# Editing a helical minibinder against the delta subunit of fungal mitochondrial ATP synthase

The surface covered by the binder is formed mainly by β-strands, where exposed hydrophobic side chains lie beside a cluster of glutamine and asparagine amides. It belongs to the delta subunit of fungal mitochondrial ATP synthase, and the 81-residue minibinder meets it with two helices. All complexes described here are modelled, and every binding outcome is a prediction drawn from them, not a measurement.

Target sequence: MFSLRFARPAFRAGATALRAPLSQRTYATAVADKLKLSLVLPKETIYKSADVVQVNIAAESGDMGILSSHVPSIEQLRPGLIEIIEEGGQTKKFFLAGGFAVMQPDSNLNINAVEGFPLEDFSADAVKSQLAEAQRLATGTGSEKEIAEAKVQVEVLESLQASLK

Starting binder: SIKEELKELREELEEIMQEIFALADALAELDDLEEEAEEKGDKEEAEKYKKEFEEVYEALMEAVEAYIAVKRLIEKLEKKQ

A model of the two together, with the target as the first chain:
Amino acid sequence: MFSLRFARPAFRAGATALRAPLSQRTYATAVADKLKLSLVLPKETIYKSADVVQVNIAAESGDMGILSSHVPSIEQLRPGLIEIIEEGGQTKKFFLAGGFAVMQPDSNLNINAVEGFPLEDFSADAVKSQLAEAQRLATGTGSEKEIAEAKVQVEVLESLQASLK
Amino acid sequence: SIKEELKELREELEEIMQEIFALADALAELDDLEEEAEEKGDKEEAEKYKKEFEEVYEALMEAVEAYIAVKRLIEKLEKKQ
């Protein structure tokens, strides 16, 4: 009775109705030789069930590479680089400001990010300048909220700067 | 007992995990439905699925947060054994 059941989504009835047709489509008996990636932001979907070879993520538990053979798991993401190795050997790099990764039993990987951008969209010089300003604010005389926000910005910008090198 | 509490929490963790998988499947289905509606030029239907997608997205985030919280509680109790 005192479990976390009260934190469960109120949307369960609707999701259950949608699940029934999909559960018949998730044929786990098929050997899933291909990893299928869905990379979703609040405002757009970057990959939608796309066949990929491997996805490298920066999980809170540690950096990891995900292949089609990966066991089912749920990982919280640190602000950091995600690398997507596509069929044909091309690599796409995105910087994610946090989120989570859901590795399902049917070799579907769902990554839901708070924010994310292609790595090439960032300017190393702009990141360096913003990092210096965030570091100044994090050690400055602002309110507790302003200092805490600046410390979060420093963490994100340090990770981004490292990813651009 | 701690042993009984751990058993209950592990069962809860498994239930939340299955719910997370279902919500992820629902997101994929809603994406497909929105795309199909857009291809038909049915803007009202597409907007309906987009709003449902956003609701399921938030439900998925809440379920993941609950999963992590239960997992951390299990880890704390295991250290007491």

Each trial edits the reference, the best design so far, beginning with the starting binder. Residues belong to the binder unless identified as the target's.

## Trial 1. Glu12Ser

Glu12, in helix 1, only grazes target Leu4. With Glu12Ser applied, binding is presumably maintained, and the reference stands. The pose shifts and the serine finds no lasting partner, suggesting that the glutamate contributes little.

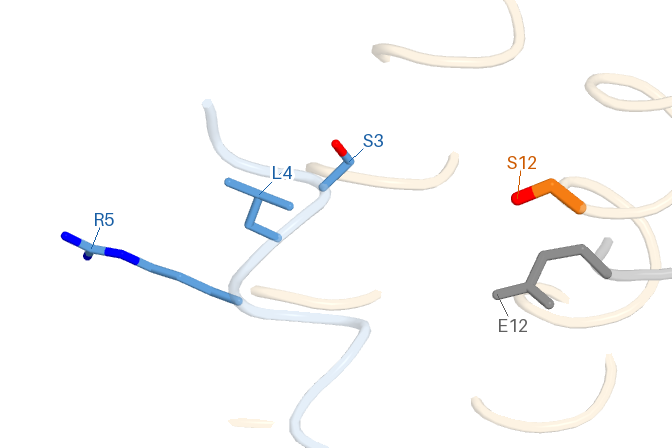
Glu12Ser near target Ser3, Leu4 and Arg5, with the old side chain gray, the new one orange and target residues blue. In every panel, a dashed line is a polar contact in that particular model; only those that persist from model to model count as bonds in the text.

## Trial 2. Asp31Trp + Glu55Phe + Met61Phe

Asp31, in helix 1, rests against target Lys48; in helix 2, Glu55 has no stable contact and Met61 touches target Phe100. The edits leave the binder's predicted hold about as it was and are not kept. In a shifted pose, Trp31 reaches target Thr45 and Lys48, Phe61 still meets target Phe100, and Phe55 remains unengaged. The added aromatic bulk apparently finds little more to bury.

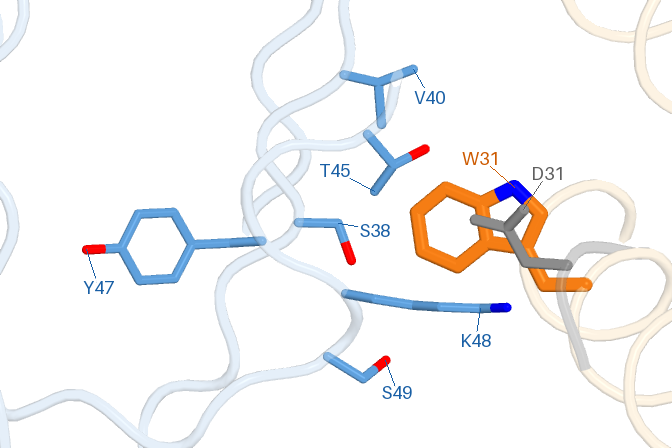
Asp31Trp near target Val40, Thr45 and Lys48.

## Trial 3. Ile16Gln + Phe21Ile + Ala66Tyr

Ile16 brushes target Arg8, and Ala66 brushes target Leu4 and Ala7. Phe21, in helix 1, lies against target Pro72, Val102, Gln104 and Pro105, with a backbone hydrogen bond to that glutamine. The combination is predicted to reduce affinity and is discarded. The variant cannot be placed reliably, so its contacts are unknown. A branched isoleucine may cover this patch less well than a broad ring, although that edit is not isolated.

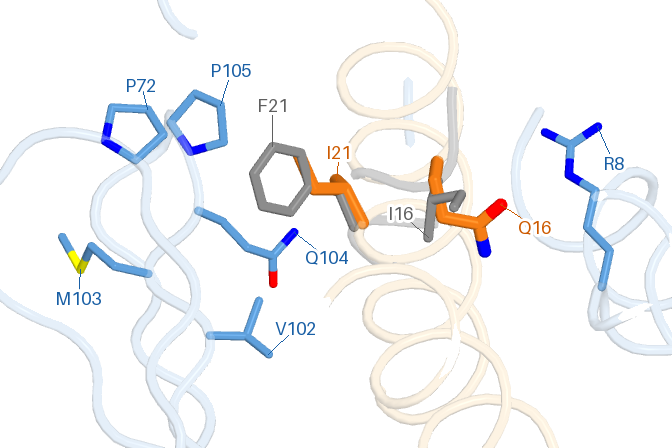
Phe21Ile and Ile16Gln laid onto the reference pose, near target Arg8, Pro72, Val102, Gln104 and Pro105.

## Trial 4. Asp31Ser + Glu55Leu + Val70Met

Asp31 touches target Lys48, Val70 in helix 2 touches target Leu4, and Glu55 is unengaged. With these edits, binding is presumably maintained, and the reference stays. As the pose moves, Ser31 hydrogen-bonds to target Thr45, while Leu55 and Met70 lack partners. Ala24 and Leu27 gain packing against target Asn110 and Asn112, but Phe21 leaves target Pro72 and Glu35 loses its salt bridge to target Lys48. Gains and losses may cancel.

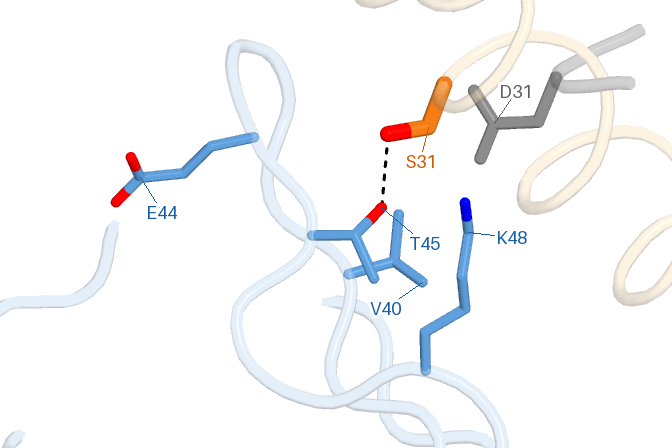
Asp31Ser near target Val40, Glu44, Thr45 and Lys48.

## Trial 5. Glu12Arg + Ala63Ser + Val70Arg

Glu12 skims target Leu4, Val70 rests on it, and Ala63 has no regular partner. The modelled hold is essentially unchanged, so the edits are dropped. The pose shifts and none of the new residues engages the target, implying that contact with target Leu4 is dispensable.

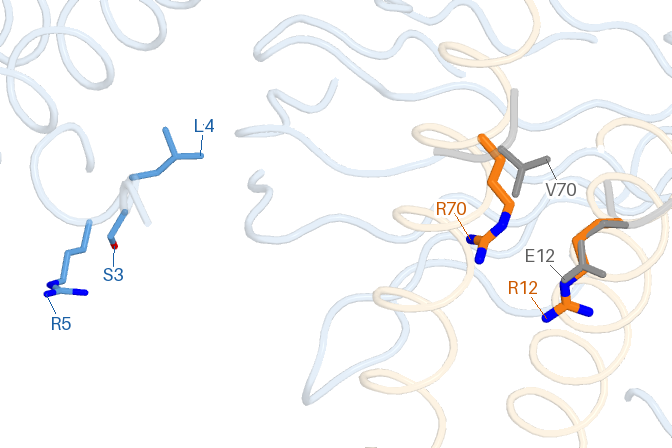
Glu12Arg and Val70Arg near target Ser3, Leu4 and Arg5.

## Trial 6. Ala24Gln

Ala24, in helix 1, scarcely reaches target Gln104 and Asn110. Ala24Gln is predicted to enhance affinity greatly and gives the new reference. The glutamine packs against target Val102 and Asn110 and hydrogen-bonds to target Gln104 and Asn112. Tyr57 gains a hydrogen bond to the backbone of target Val40, and Leu60 meets target Asn112, although Met17 leaves target Ile74 and Asp25 loses its bond to target Gln104. The likely benefit is that an underfilled polar site receives a side chain of suitable shape and polarity.

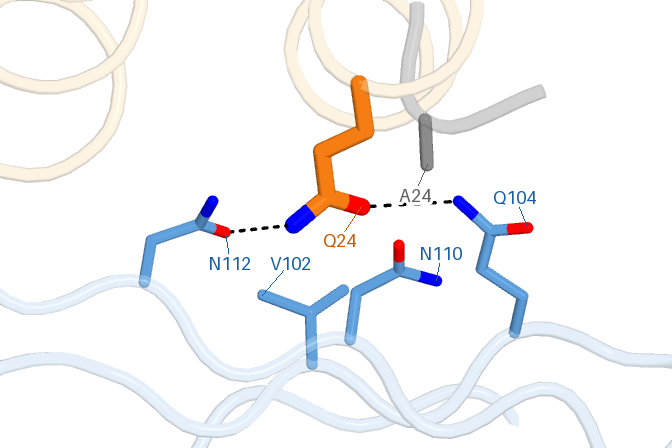
Ala24Gln among target Val102, Gln104, Asn110 and Asn112.

## Trial 7. Tyr67Leu

Tyr67, in helix 2, lies on target Ile74. With Tyr67Leu applied, binding is presumably reduced, and tyrosine is retained. Leucine still touches target Ile74, but the pose shifts and Ile20 loses its own contact there. The larger ring may help seat both helices around this hydrophobic residue.

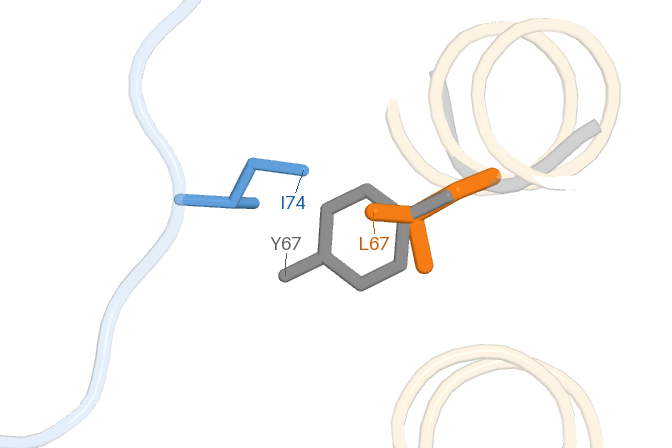
Tyr67Leu beside target Ile74, with the old binder laid onto the new pose.

## Trial 8. Gln24Asn + Tyr57Phe + Lys80Leu

Gln24 bridges target Gln104 and Asn112. Tyr57, in helix 2, covers target Val40, Leu41 and Pro42 and bonds to the target backbone at Val40 and Ala113; Lys80 is unengaged. The edits leave the predicted hold looser and are rejected. The shorter Asn24 keeps target Asn110 and Asn112 but loses target Val102 and Gln104. Phe57 keeps its packing without the hydrogen bonds, and Leu80 finds no partner. Lost polar contacts may contribute, but no edit is isolated.

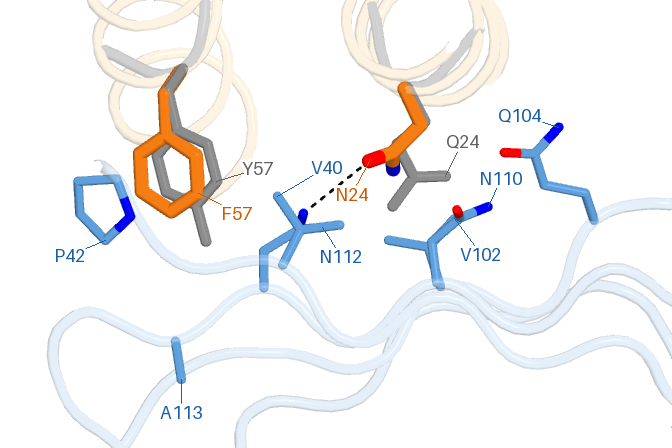
Tyr57Phe and Gln24Asn near target Val40, Gln104, Asn112 and Ala113.

## Trial 9. Gln24Trp

Gln24 sits among target Val102, Gln104, Asn110 and Asn112. Gln24Trp is predicted to reduce affinity sharply, so glutamine stays. No dependable pose emerges. The rigid indole is probably too large for this site.

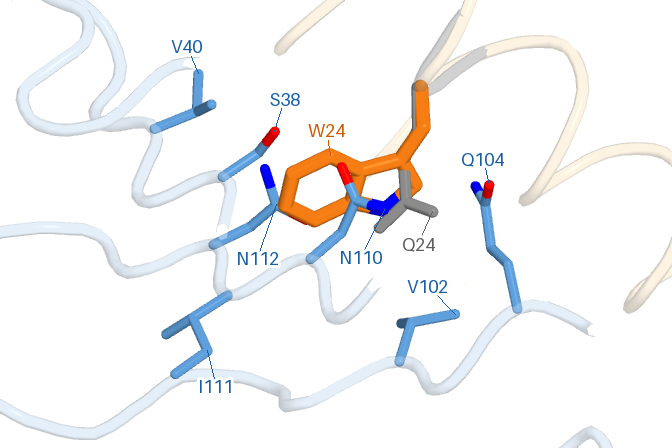
Gln24Trp laid onto the reference pose, near target Val102, Gln104, Asn110 and Asn112.

## Trial 10. Gln24Ser + Tyr67Phe + Ile68His

Gln24 engages the target's amide cluster, while Tyr67 and Ile68 touch target Ile74 and Gln76, respectively. With these edits, binding is presumably much reduced, and none is kept. In the shifted pose, Phe67 retains target Ile74 and His68 bonds to that residue's backbone, but Ser24 hardly reaches the surface. Tyr57 loses its bond to target Val40, and Leu60 leaves target Asn112. Underfilling at position 24 is a plausible, unproven cause.

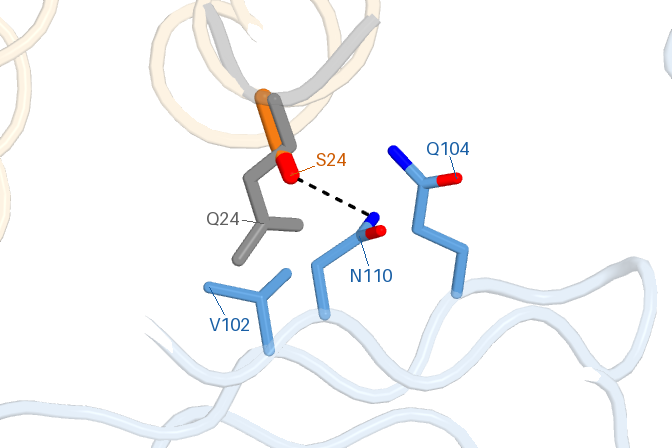
Gln24Ser near target Val102, Gln104 and Asn110.

## Trial 11. Gln24Asn + Tyr57His + Leu60Thr

Gln24 and Leu60 both contact target Asn112, and Tyr57 spans target Val40 to Pro42. The edits loosen the modelled hold, leaving the reference in place. Asn24 again reaches only target Asn110 and Asn112, His57 touches only target Asn112, and Thr60 meets target Phe100. Poorer hydrophobic coverage by helix 2 may compound the contacts lost at position 24.

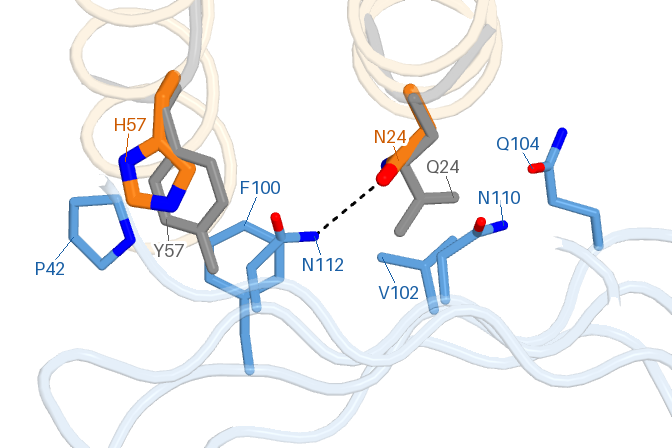
Gln24Asn and Tyr57His near target Pro42, Phe100, Asn110 and Asn112.

## Trial 12. Gln24Asn + Glu34Arg + Tyr57Phe

Gln24 bonds to the target's amides and Tyr57 to its backbone, whereas Glu34, in helix 1, has no lasting contact. The combination is predicted to preserve affinity and is not adopted. Asn24 and Phe57 behave as in trial 8, Arg34 is unengaged, and Glu54 newly touches target Lys43. The contacts do not clearly explain why the two trials differ, but the shared pair of edits is evidently not always costly.

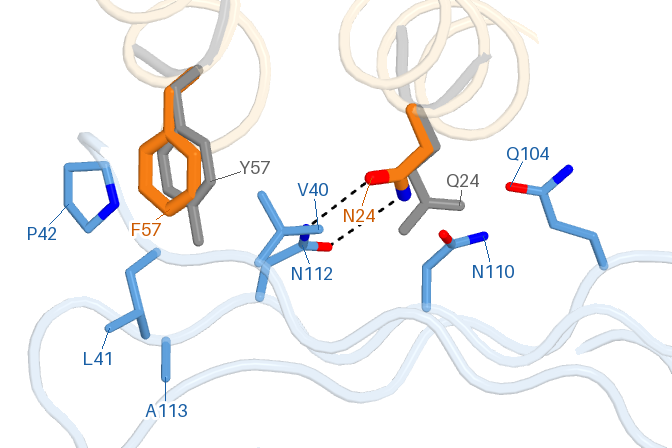
Tyr57Phe and Gln24Asn near target Val40, Leu41, Pro42, Asn110 and Asn112.

## Trial 13. Lys71Arg

Lys71, in helix 2, grazes target Ile74. With Lys71Arg applied, binding is presumably maintained, and lysine stays. The pose shifts and arginine hydrogen-bonds to the backbone of target Ile74, perhaps gaining little over the bonds both groups could make with water.

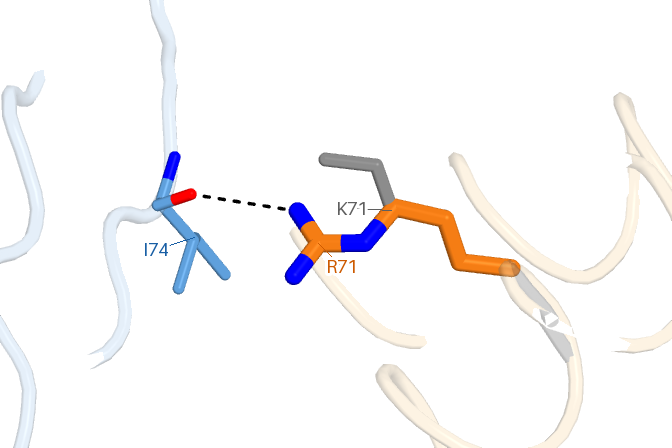
Lys71Arg beside target Ile74.

## Trial 14. Phe21Glu + Glu35Asp + Phe53Gln

Phe21 covers target Val102, Gln104 and Pro105, Glu35 brushes target Lys48, and Phe53, in helix 2, rests on target Val40 and Pro42. The edits leave the predicted hold far looser and are discarded. In the altered pose, Glu21 retains only target Gln104, Asp35 and Gln53 lack partners, and Ile20 leaves target Ile74. Placing a charge on a largely nonpolar patch is probably costly, consistent with trial 3, though losing Phe53 may also matter.

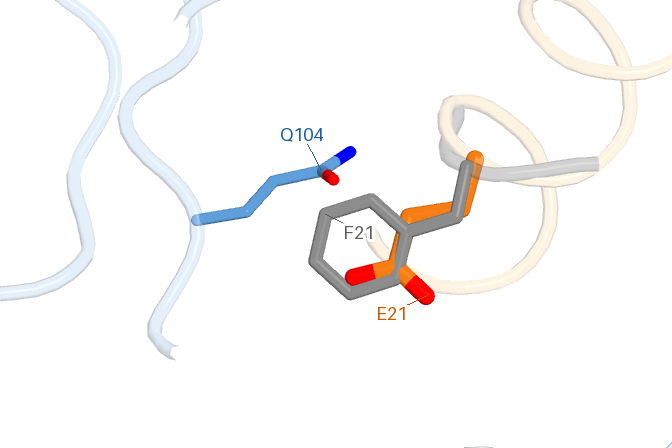
Phe21Glu beside target Gln104.

## Trial 15. Tyr57Phe

Tyr57 lies over target Val40, Leu41 and Pro42 and hydrogen-bonds to the target backbone. Tyr57Phe alone is predicted to preserve affinity, and the reference stands. Phenylalanine keeps the packing and adds target Asn112, so the hydroxyl appears dispensable. Its removal alone therefore does not account for trial 8.

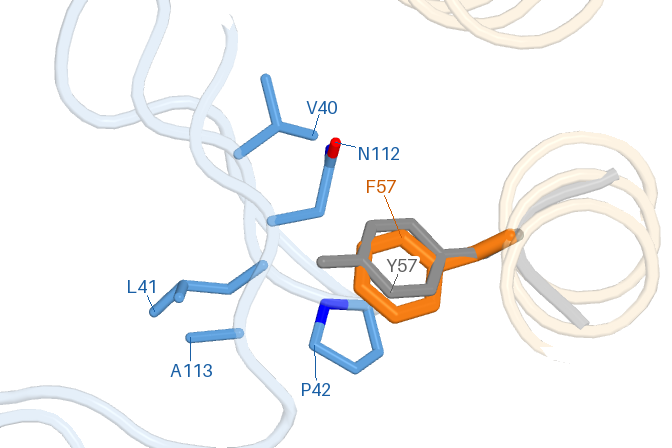
Tyr57Phe near target Val40, Leu41, Pro42, Asn112 and Ala113.

## Trial 16. Gln24Thr + Glu35Ser + Phe53Tyr

Gln24 bonds to target Gln104 and Asn112, Glu35 skims target Lys48, and Phe53 touches target Val40 and Pro42. With these edits, binding is presumably enhanced, and all three enter the reference. The pose shifts, and Thr24 packs against target Gln104 and Asn110, while Ser35 and Tyr53 make only glancing contact. Met17 regains target Ile74, and both Asp25 and the Phe21 backbone bond to target Gln104, while Tyr57 leaves target Val40 and Leu41. Helix 1 may be better seated, but no single edit can be credited.

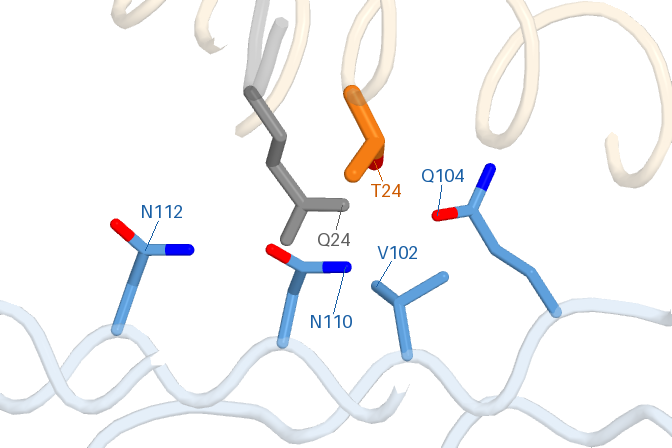
Gln24Thr among target Val102, Gln104, Asn110 and Asn112.

## Trial 17. Ala59Asp

Ala59, in helix 2, has no persistent contact in this reference. Ala59Asp leaves the computed hold much as it was and is not kept. After a shift in pose, the aspartate just brushes target Pro9, so its charge probably remains solvated.

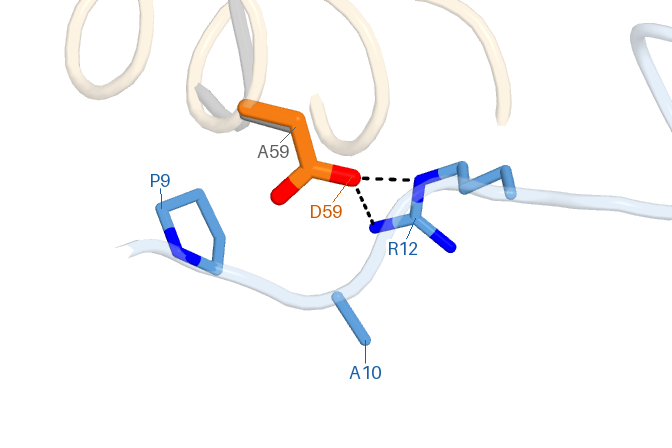
Ala59Asp near target Pro9, Ala10 and Arg12.

## Trial 18. Thr24Asn

Thr24 rests against target Gln104 and Asn110. Thr24Asn is predicted to reduce affinity, and threonine stays. Asparagine keeps target Asn110 and hydrogen-bonds to target Gln104, but the pose shifts: Phe21 loses its backbone bond to that glutamine, Val64 leaves target Ile74, and Asp25 approaches the like-charged target Asp106. The local bond seems to come at the expense of the surrounding fit.

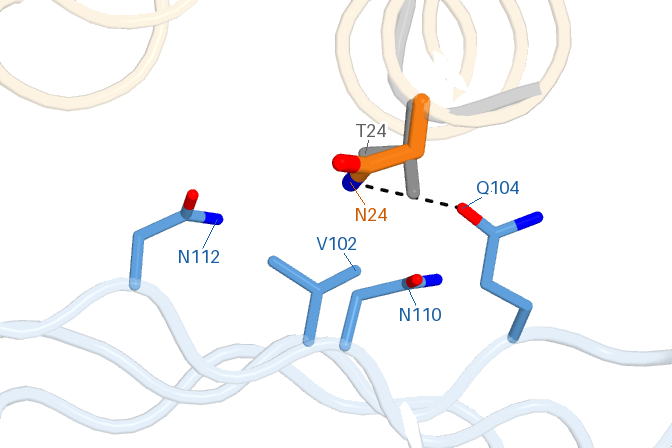
Thr24Asn among target Val102, Gln104, Asn110 and Asn112.

## The resulting design and the target's preferences

The best design is that of trial 16, carrying Ala24Thr + Glu35Ser + Phe53Tyr relative to the start. Its interface is modelled with confidence, and its predicted binding is far better than that of the starting binder.

Final binder: SIKEELKELREELEEIMQEIFALTDALAELDDLESEAEEKGDKEEAEKYKKEYEEVYEALMEAVEAYIAVKRLIEKLEKKQ

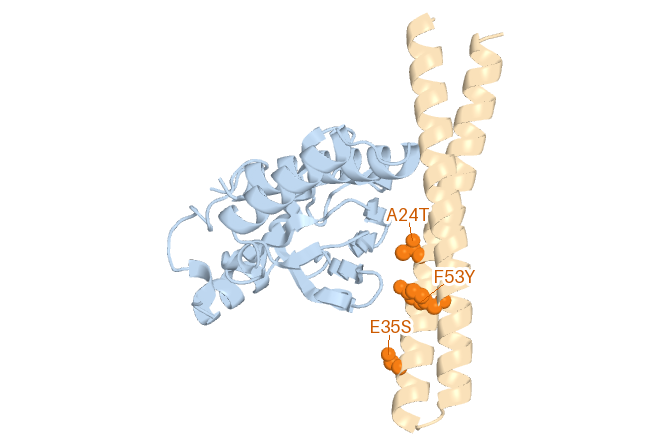
The final complex, with the target pale blue, the binder pale orange and side chains that differ from the start as orange spheres.

The predictions favor broad hydrophobic coverage: Met17, Ile20, Val64 and Tyr67 around target Ile74, Leu60 and Val64 on target Phe100, and Phe21 across target Pro72, Val102 and Pro105. Tyrosine is preferred to leucine at position 67, and either tyrosine or phenylalanine serves at 57. Phe21 seems worth preserving, although it is replaced only alongside other edits. Among the polar contacts, Asp25 and the Phe21 backbone bond to target Gln104, and Asp31 and Asp32 pair with target Lys48, though Asp31 appears replaceable.

At position 24, facing the target's amides, the predictions favor a polar side chain that fits: glutamine, or threonine accompanied by Ser35 and Tyr53. They disfavor tryptophan, alanine and probably serine, and asparagine never improves a design. Extra bulk, charge or hydrogen bonds at the rim bring no predicted gain, so the fit at this polar site and the packing around it deserve priority.